Designing a nanobody against a DUF333 protein

Our target is a DUF333 domain-containing protein from Micrococcales, and the sequence shown may be one domain of it. The site of interest is a surface where helices, strands and loops meet, mixing hydrophobic side chains with a few polar ones.

Here is the target: MGRIRRMVGVGLLAGASLGLAACSEPAAPPAASDPATSAADMAEAATYCEQKGGEVQQRQPAWRTNLAEEDWVPLGDPVAVCRFQTLDDEADSRIYVDLVTISSDEPTLAALAYLSRAEIPDDPPGNPASALCSSLGGTTSFGPSADGGGLTSADDPDDPVVAPCTFADGSFIDEWGIAYYGEGTVRGIDLSGVFSFDRSTLPEVF

And here is the starting nanobody: DVQLVESGGGLVQPGGSLRLSCAASESFSFIQAYAWYRQGPGEQRELVAVILNDGGTIYADSVKGRFTISRDNAKNMVYLLMSNLRPEDTAVYYCNRLFMEPWGQGTQVTVSS

The predicted pose of the binder on its target:
Amino acid sequence: MGRIRRMVGVGLLAGASLGLAACSEPAAPPAASDPATSAADMAEAATYCEQKGGEVQQRQPAWRTNLAEEDWVPLGDPVAVCRFQTLDDEADSRIYVDLVTISSDEPTLAALAYLSRAEIPDDPPGNPASALCSSLGGTTSFGPSADGGGLTSADDPDDPVVAPCTFADGSFIDEWGIAYYGEGTVRGIDLSGVFSFDRSTLPEVF
Amino acid sequence: DVQLVESGGGLVQPGGSLRLSCAASESFSFIQAYAWYRQGPGEQRELVAVILNDGGTIYADSVKGRFTISRDNAKNMVYLLMSNLRPEDTAVYYCNRLFMEPWGQGTQVTVSS
């Protein structure tokens, strides 16, 4: 009934926009984000991970992982990752990536960091992969470095703790996966053929 | 190589707005992605906003809805429009090609009442 094509009153002129902005329901405020975190979106991402030969894992972020497991300090909620293991290779290597990043049709900062093939900085302070992550504007620390930290899994005996490089858009990827790729070595699988977004409109470096 | 020079920083009150500029010293490739970063006192440099060559943008969660990155290829300029500024936005702001070195001197933004 009140399809608001006409303004009542003088809003007639304003209602020329009418109906629309003022006489239609106010547009919902744009979500500050379009989260790809609904259960349906995560199920689709999990399916994509498996279709690309990966294994979906839930991992608990934790601090103090250099200590006995009973002393680990959980940090926040579990996160979903896609794990890829080497195909057709005697080398036993793996790469872990944020589940949403692998399946997103829009690039995340983690995906772009991987595709950049950035090199480890000269004379890196401490861990070279962490230094690369920091140079890209990412974060690898979960607390004081001596205590350790990362994404933990009781069900992955190969990598019970994985150190991510985490970016400001919330995306993350295995810090050593990025570091080796910049050195010309593929860990797990080459993610450049796996990311879902269209690279043809991006700069050539990606 | 292209040198990028940041400008437009200053002192501003909370809730205020400011526009930062990033000027290329030579012609630059329109196929490049550009980014703004910031570094607060005692903090690591963090990525704030990215503009891709196709006009796509990526923002840090802490600035979404408040900051807008844009580019003007005819003028070899990249901009960061900052709105509703907060004290935690206080930092030296740097412009660069995404994931590239070296860094310029940056431009200081201070948000204080």
């Amino acid at each position: 009934m009140g399809r608001i094509r006409r303004m009542v009153g003088v809003g007639l002129l304003a209602g020329a926009s009418l109906g629309l902005a003022a006489c239609s329901e106010p547009a919902a405020p744009p979500a500050a984000s379009d989260p790809a975190t609904s259960a349906a979106d995560m199920a689709e991402a999990a399916t994509y991970c498996e279709q690309k030969g990966g294994e979906v894992q839930q991992r608990q972020p934790a601090w103090r992982t250099n200590l006995a497991e009973e002393d680990w300090v959980p940090l926040g909620d579990p996160v979903a990752v896609c794990r890829f293991q080497t195909l057709d290779d005697e080398a036993d290597s793996r790469i872990y990536v944020d589940l949403v990043t692998i399946s997103s049709d829009e690039p995340t900062l983690a995906a772009l960091a991987y595709l950049s093939r950035a090199e480890i900085p000269d004379d890196p302070p401490g861990n070279p992969a962490s230094a690369l992550c920091s140079s890209l504007g990412g974060t690898t620390s979960f607390g004081p470095s001596a205590d350790g930290g990362g994404l933990t899994s009781a069900d992955d005996p190969d990598d019970p703790v994985v150190a991510p490089c985490t970016f400001a858009d919330g995306s993350f990827i295995d810090e050593w996966g990025i570091a080796y790729y910049g050195e010309g070595t593929v860990r797990g699988i080459d993610l450049s053929g796996v990311f879902s977004f269209d690279r043809s409109t991006l700069p050539e470096v990606f | 190589d292209v040198q990028l020079v940041e400008s437009g920083g200053g002192l501003v009150q909370p809730g205020g707005s400011l526009r930062l500029s990033c000027a290329a010293s030579e012609s630059f490739s329109f196929i490049q992605a550009y980014a703004w970063y910031r570094q607060g006192p005692g903090e690591q440099r963090e990525l704030v906003a990215v503009i891709l060559n196709d006009g796509g943008t990526i923002y840090a969660d802490s600035v979404k809805g408040r900051f807008t990155i844009s580019r003007d290829n005819a003028k070899n300029m990249v901009y960061l429009l900052m709105s509703n500024l907060r004290p935690e936005d206080t930092a030296v702001y740097y412009c660069n090609r995404l994931f590239m070195e070296p860094w310029g001197q940056g431009t200081q933004v201070t948000v204080s009442s």

Numbering runs sequentially along each chain, without an antibody scheme. All structures and outcomes here come from prediction and may not reflect real binding. The substitutions are always in the binder, and the residues they touch belong to the target.

Round one changes glutamine 32 to aspartate and alanine 33 to isoleucine in CDR1, and asparagine 53 to isoleucine in CDR2. The starting design has no reliable placement, so there are no old contacts to describe. The variant is predicted to bind more favorably, and it becomes the running best. Ile33 rests against Pro203 and Phe206, Ile53 meets Leu202 and Pro203, and Asp32 grazes Pro203. The isoleucines plausibly give this greasy loop a matching surface, though the three substitutions share the credit.

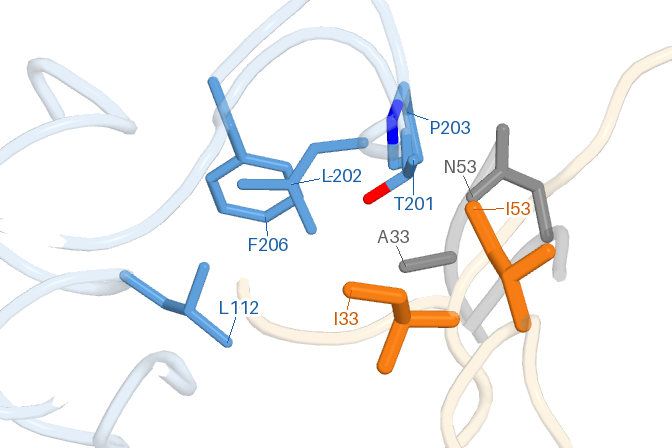
Binder substitutions to Ile33 and Ile53 near target Leu202, Pro203 and Phe206, with old side chains gray, new ones orange and target residues blue. Only one of the repeated predictions is pictured each time, with dashes for its possible hydrogen bonds; a bond that most other predictions lack is treated as absent in the text.

Round two changes leucine 52 to glutamate, glycine 56 to alanine and isoleucine 58 to serine, all in CDR2. Leu52 brushes Leu112, Gly56 has no lasting contact, and Ile58 lies against Leu109 and Asp169. Predicted binding is greatly reduced, and the variant has no dependable placement. Putting charged and polar groups beside the target's leucines may be the cost.

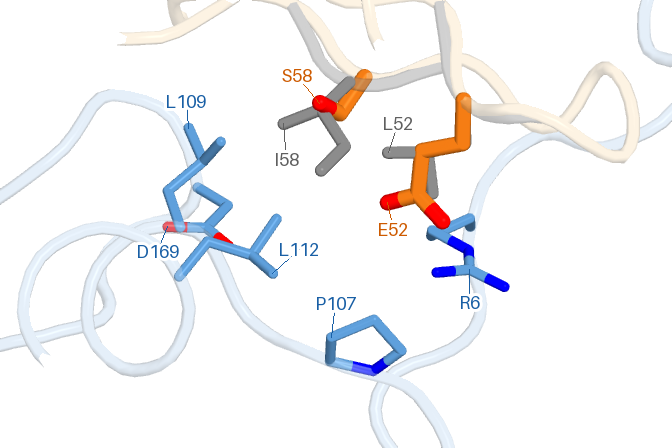
Binder substitutions to Glu52 and Ser58, overlaid on the earlier pose near target Leu109, Leu112 and Asp169.

Round three changes threonine 57 to proline in CDR2 and leucine 98 to asparagine in CDR3. Thr57 just reaches Met7, while Leu98 presses on Leu112. With these substitutions, the complex is expected to be far less stable, and its arrangement becomes uncertain. Asparagine gives up a leucine-to-leucine contact, and proline could distort the backbone.

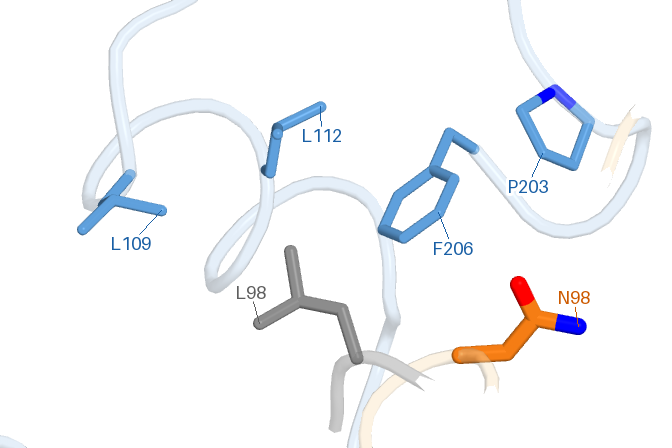
The binder substitution to Asn98, overlaid on the earlier pose near target Leu112 and Phe206.

Round four stays in CDR3, changing phenylalanine 99 to methionine and methionine 100 to tryptophan. Phe99 nestles among Leu112, Ala113, Ser116, Leu136, Phe167 and Phe206, whereas Met100 holds no regular contact. As modelled, the variant binds much less favorably than the running best and finds no clear position. Flexible methionine probably fills this pocket less well than a flat ring, though the bulky tryptophan may also interfere.

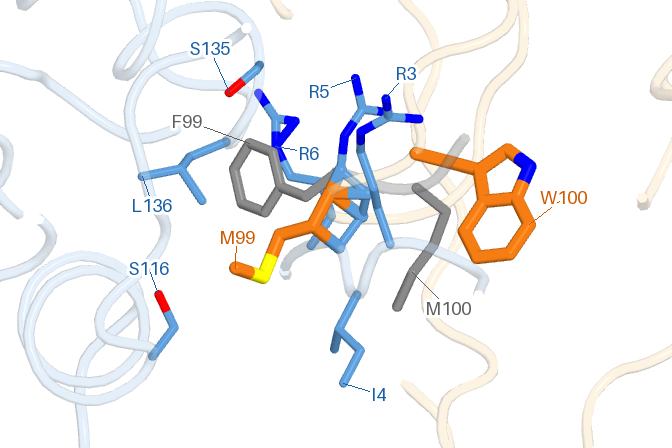
Binder substitutions to Met99 and Trp100, with target Arg3 to Arg6, Ser116 and Leu136.

Round five changes aspartate 32 to asparagine and methionine 100 to lysine. Asp32 only skims Pro203, and Met100 has no consistent partner. Predicted binding improves, and we carry both substitutions forward. Asn32 makes no persistent contact, but Lys100 lies against Phe206 and hydrogen bonds to its backbone. The binder also shifts, bringing its framework residues Ala60 and Asp61 against Ala168 and Asp169, respectively. Phe206 ends the target chain as shown, so a positive side chain may suit it, although lysine is not tested alone.

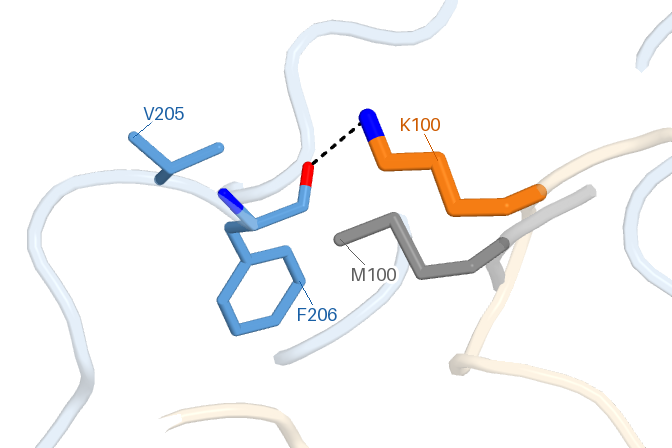
The binder substitution to Lys100 beside target Val205 and Phe206.

Round six changes isoleucine 33 to valine, aspartate 54 to histidine and isoleucine 58 to tyrosine. Ile33 covers Pro203 and Phe206, Asp54 grazes Thr201, and Ile58 meets Leu109 and Asp169. We expect a much less stable complex, and no trustworthy placement emerges. One packing side chain shrinks while another grows, and either could spoil the fit.

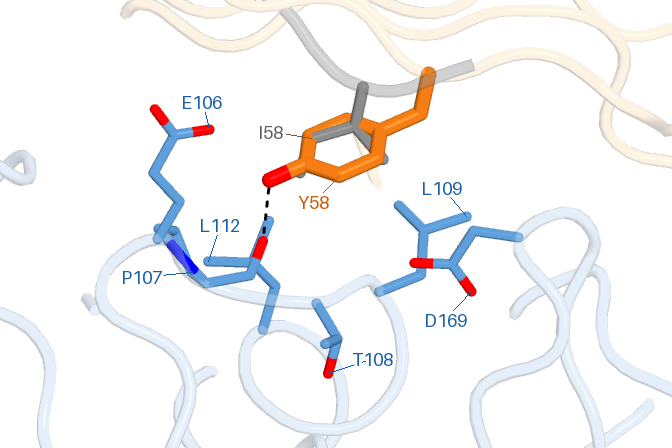
The binder substitution to Tyr58 near target Leu109 and Asp169.

Round seven changes isoleucine 53 to threonine, tyrosine 59 to phenylalanine and phenylalanine 99 to leucine. Ile53 sits on Pro203, Tyr59 brushes Asp169, and Phe99 occupies its pocket between Leu112 and Leu136. This variant is predicted to bind far less favorably, with its position unresolved. Leucine is hydrophobic but lacks the ring's broad face, and threonine offers Pro203 less nonpolar surface, so both are suspects.

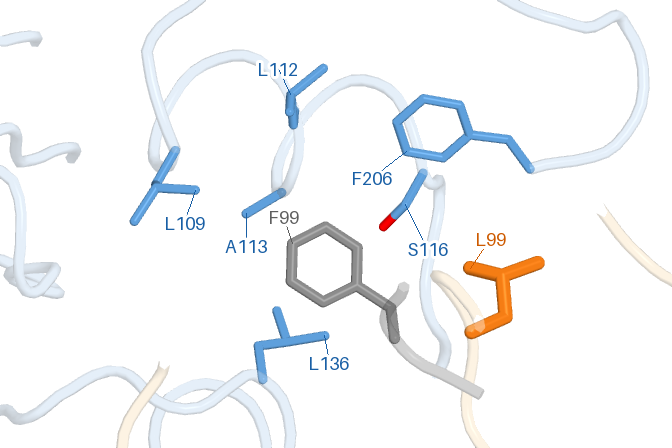
The binder substitution to Leu99, overlaid on the earlier pose near target Leu112, Leu136 and Phe206.

Round eight changes isoleucine 58 to threonine, at the contact with Leu109 and Asp169, and phenylalanine 99 to tyrosine, in the pocket. Predicted binding drops sharply, leaving no reliable pose. Each substitution introduces a hydroxyl into a largely hydrophobic contact, where it may lose water without finding a new partner.

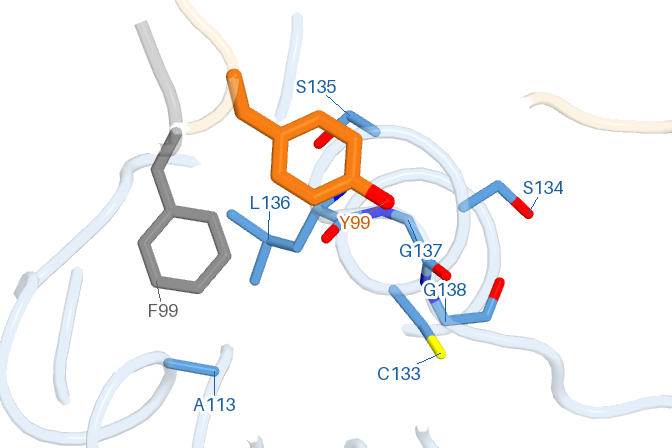
The binder substitution to Tyr99, overlaid on the earlier pose near target Ala113 and Leu136.

Round nine changes isoleucine 33 to glycine and isoleucine 53 to leucine. Both isoleucines touch Pro203, and Ile33 also touches Phe206. The complex is expected to be much less stable. Leu53 still reaches Pro203, but Gly33 holds nothing, and the binder moves. Its Asn32 now meets Val205 and its Tyr37 meets Gly137, while Ile58 leaves Asp169, Leu98 leaves Leu112, and Lys100 loses its hydrogen bond. Removing the side chain at 33 seems the likelier cause.

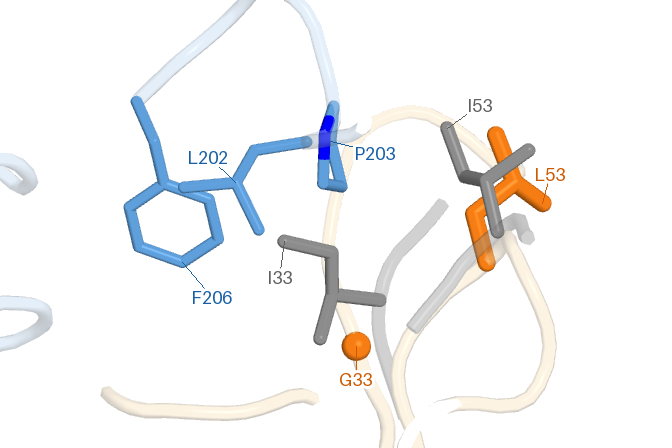
Binder substitutions to Gly33 and Leu53 beside target Leu202, Pro203 and Phe206.

Round ten changes isoleucine 31 to phenylalanine and isoleucine 58 to leucine. Ile31 skims Pro203, and Ile58 rests on Leu109 and Asp169. The modelled variant binds far less favorably and cannot be placed with confidence. Since leucine matches isoleucine in size, position 58 may depend on exact shape, or the new ring at 31 may be responsible.

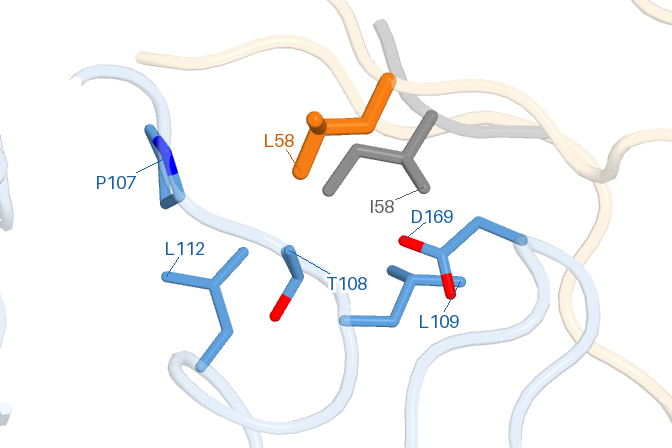
The binder substitution to Leu58 near target Leu109 and Asp169.

Round eleven changes tyrosine 59 to aspartate, phenylalanine 99 to tyrosine and lysine 100 to leucine. Tyr59 grazes Asp169, Phe99 fills the pocket, and Lys100 bonds to the backbone of Phe206. Predicted binding is greatly reduced, with no settled arrangement. Aspartate could repel Asp169, leucine's side chain cannot hydrogen bond, and the pocket again receives a hydroxyl.

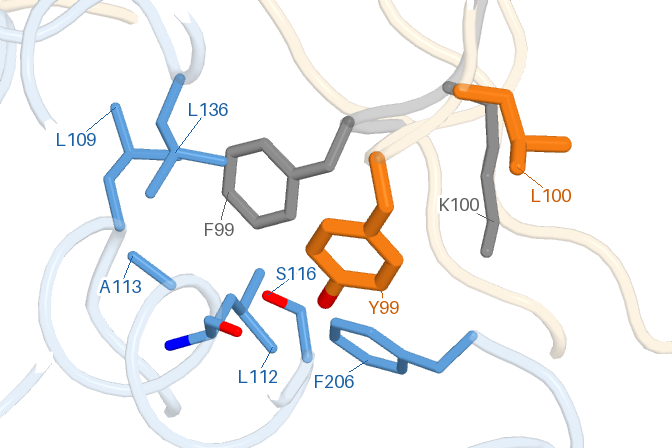
Binder substitutions to Tyr99 and Leu100, overlaid on the earlier pose near target Leu112, Leu136 and Phe206.

Round twelve changes valine 50 to leucine, leucine 52 to valine and tyrosine 59 to isoleucine, all in CDR2. Val50 lightly touches Leu109 and Leu112, Leu52 now leans on Pro107, and Tyr59 brushes Asp169. We expect a far less stable complex, and the placement is again uncertain. All three replacements are hydrophobic, which suggests that shape matters here as well as greasiness.

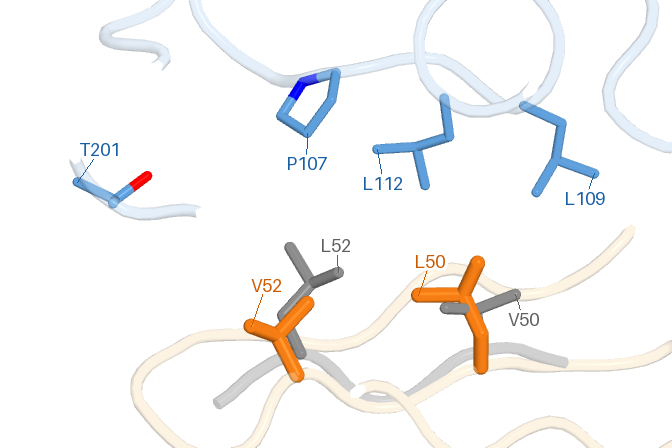
Binder substitutions to Leu50 and Val52, overlaid on the earlier pose near target Pro107, Leu109 and Leu112.

Round thirteen changes isoleucine 58 to glutamine, tyrosine 59 to histidine and phenylalanine 99 to tyrosine. The first two old residues border Asp169, with Ile58 also on Leu109, and Phe99 sits in the pocket. The variant is computed to bind much less favorably and has no convincing pose. Added polarity at two hydrophobic contacts is a plausible reason, but we cannot separate the effects.

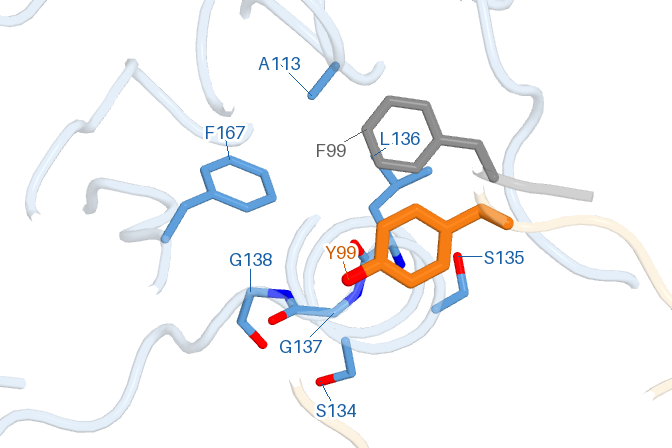
The binder substitution to Tyr99, overlaid on the earlier pose near target Ala113, Leu136 and Phe167.

Round fourteen changes serine 29 to threonine, phenylalanine 30 to serine and isoleucine 31 to serine in CDR1. Of these, only Ile31 touches the target, faintly, at Pro203. Predicted binding improves, and this becomes the running best. Ser31 keeps that faint touch, and Thr29 and Ser30 stay out of regular contact, so the contacts do not explain the gain.

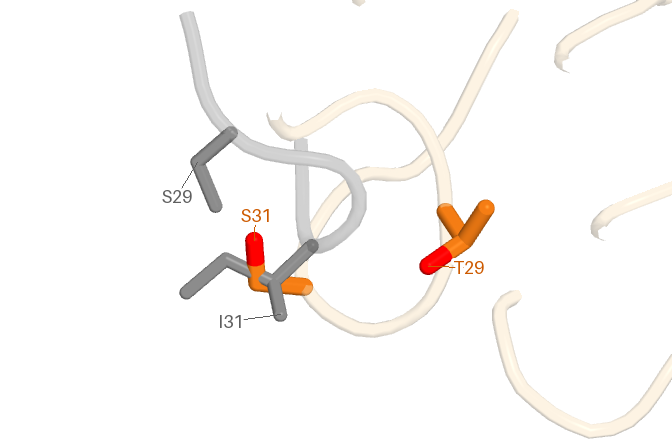
Binder substitutions to Thr29 and Ser31, with no target residue close enough to draw.

Round fifteen changes serine 31 to lysine, asparagine 32 to tyrosine and isoleucine 33 to proline. Ser31 grazes Pro203, Asn32 has no regular partner, and Ile33 lies on Pro203 and Phe206. The complex is expected to be less stable, so the running best stands. Lys31 still grazes Pro203, Tyr32 and Pro33 both meet Pro203 and Phe206, and a shift brings the binder's Ile53 against Thr201 and Leu202. These extra contacts do not account for the decline; perhaps proline strains the loop.

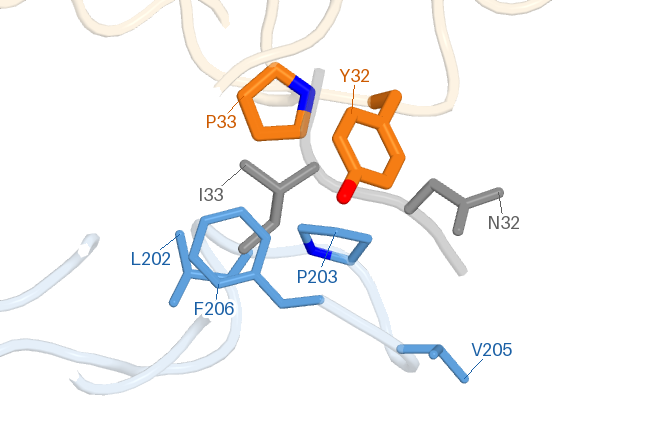
Binder substitutions to Tyr32 and Pro33 beside target Pro203 and Phe206.

The best design overall is the one from round fourteen, with a confidently modelled interface and far better predicted binding than the start. It carries the new residues Thr29, Ser30, Ser31, Asn32, Ile33, Ile53 and Lys100.

Here is its sequence: DVQLVESGGGLVQPGGSLRLSCAASESFTSSNIYAWYRQGPGEQRELVAVILIDGGTIYADSVKGRFTISRDNAKNMVYLLMSNLRPEDTAVYYCNRLFKEPWGQGTQVTVSS

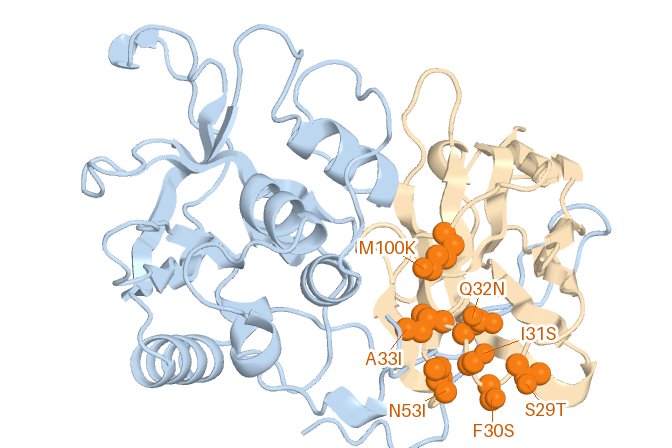
The whole final complex, with the target pale blue, the binder pale orange and side chains that differ from the start as orange spheres.

So what does this target want? The predictions favor a closely fitted hydrophobic surface. In the binder's CDR3, that means phenylalanine at 99 for the pocket lined by Leu112, Ala113, Ser116, Leu136 and Phe206, with Leu98 against Leu112 and Phe206. They favor isoleucines at 33 and 53 over the target's Pro203, and the binder's Leu47, Val50 and Ile58 around Leu109. At the margins, the binder's Leu52 meets Pro107, Asp54 meets Thr201, and Ala60 and Asp61 lie along Ala168 and Asp169, with a backbone hydrogen bond from Asp61 to Ala168.

Small polar residues suit binder positions 29 to 32. Lysine at 100 arrives with a predicted gain, although its contact with Phe206 is not a feature of the final interface. The predictions argue against stripping the side chain from 33, adding polar groups to the hydrophobic contacts, or replacing Ile58 or Phe99 even with close relatives. Because every substitution is tested alongside others, these preferences remain inferences.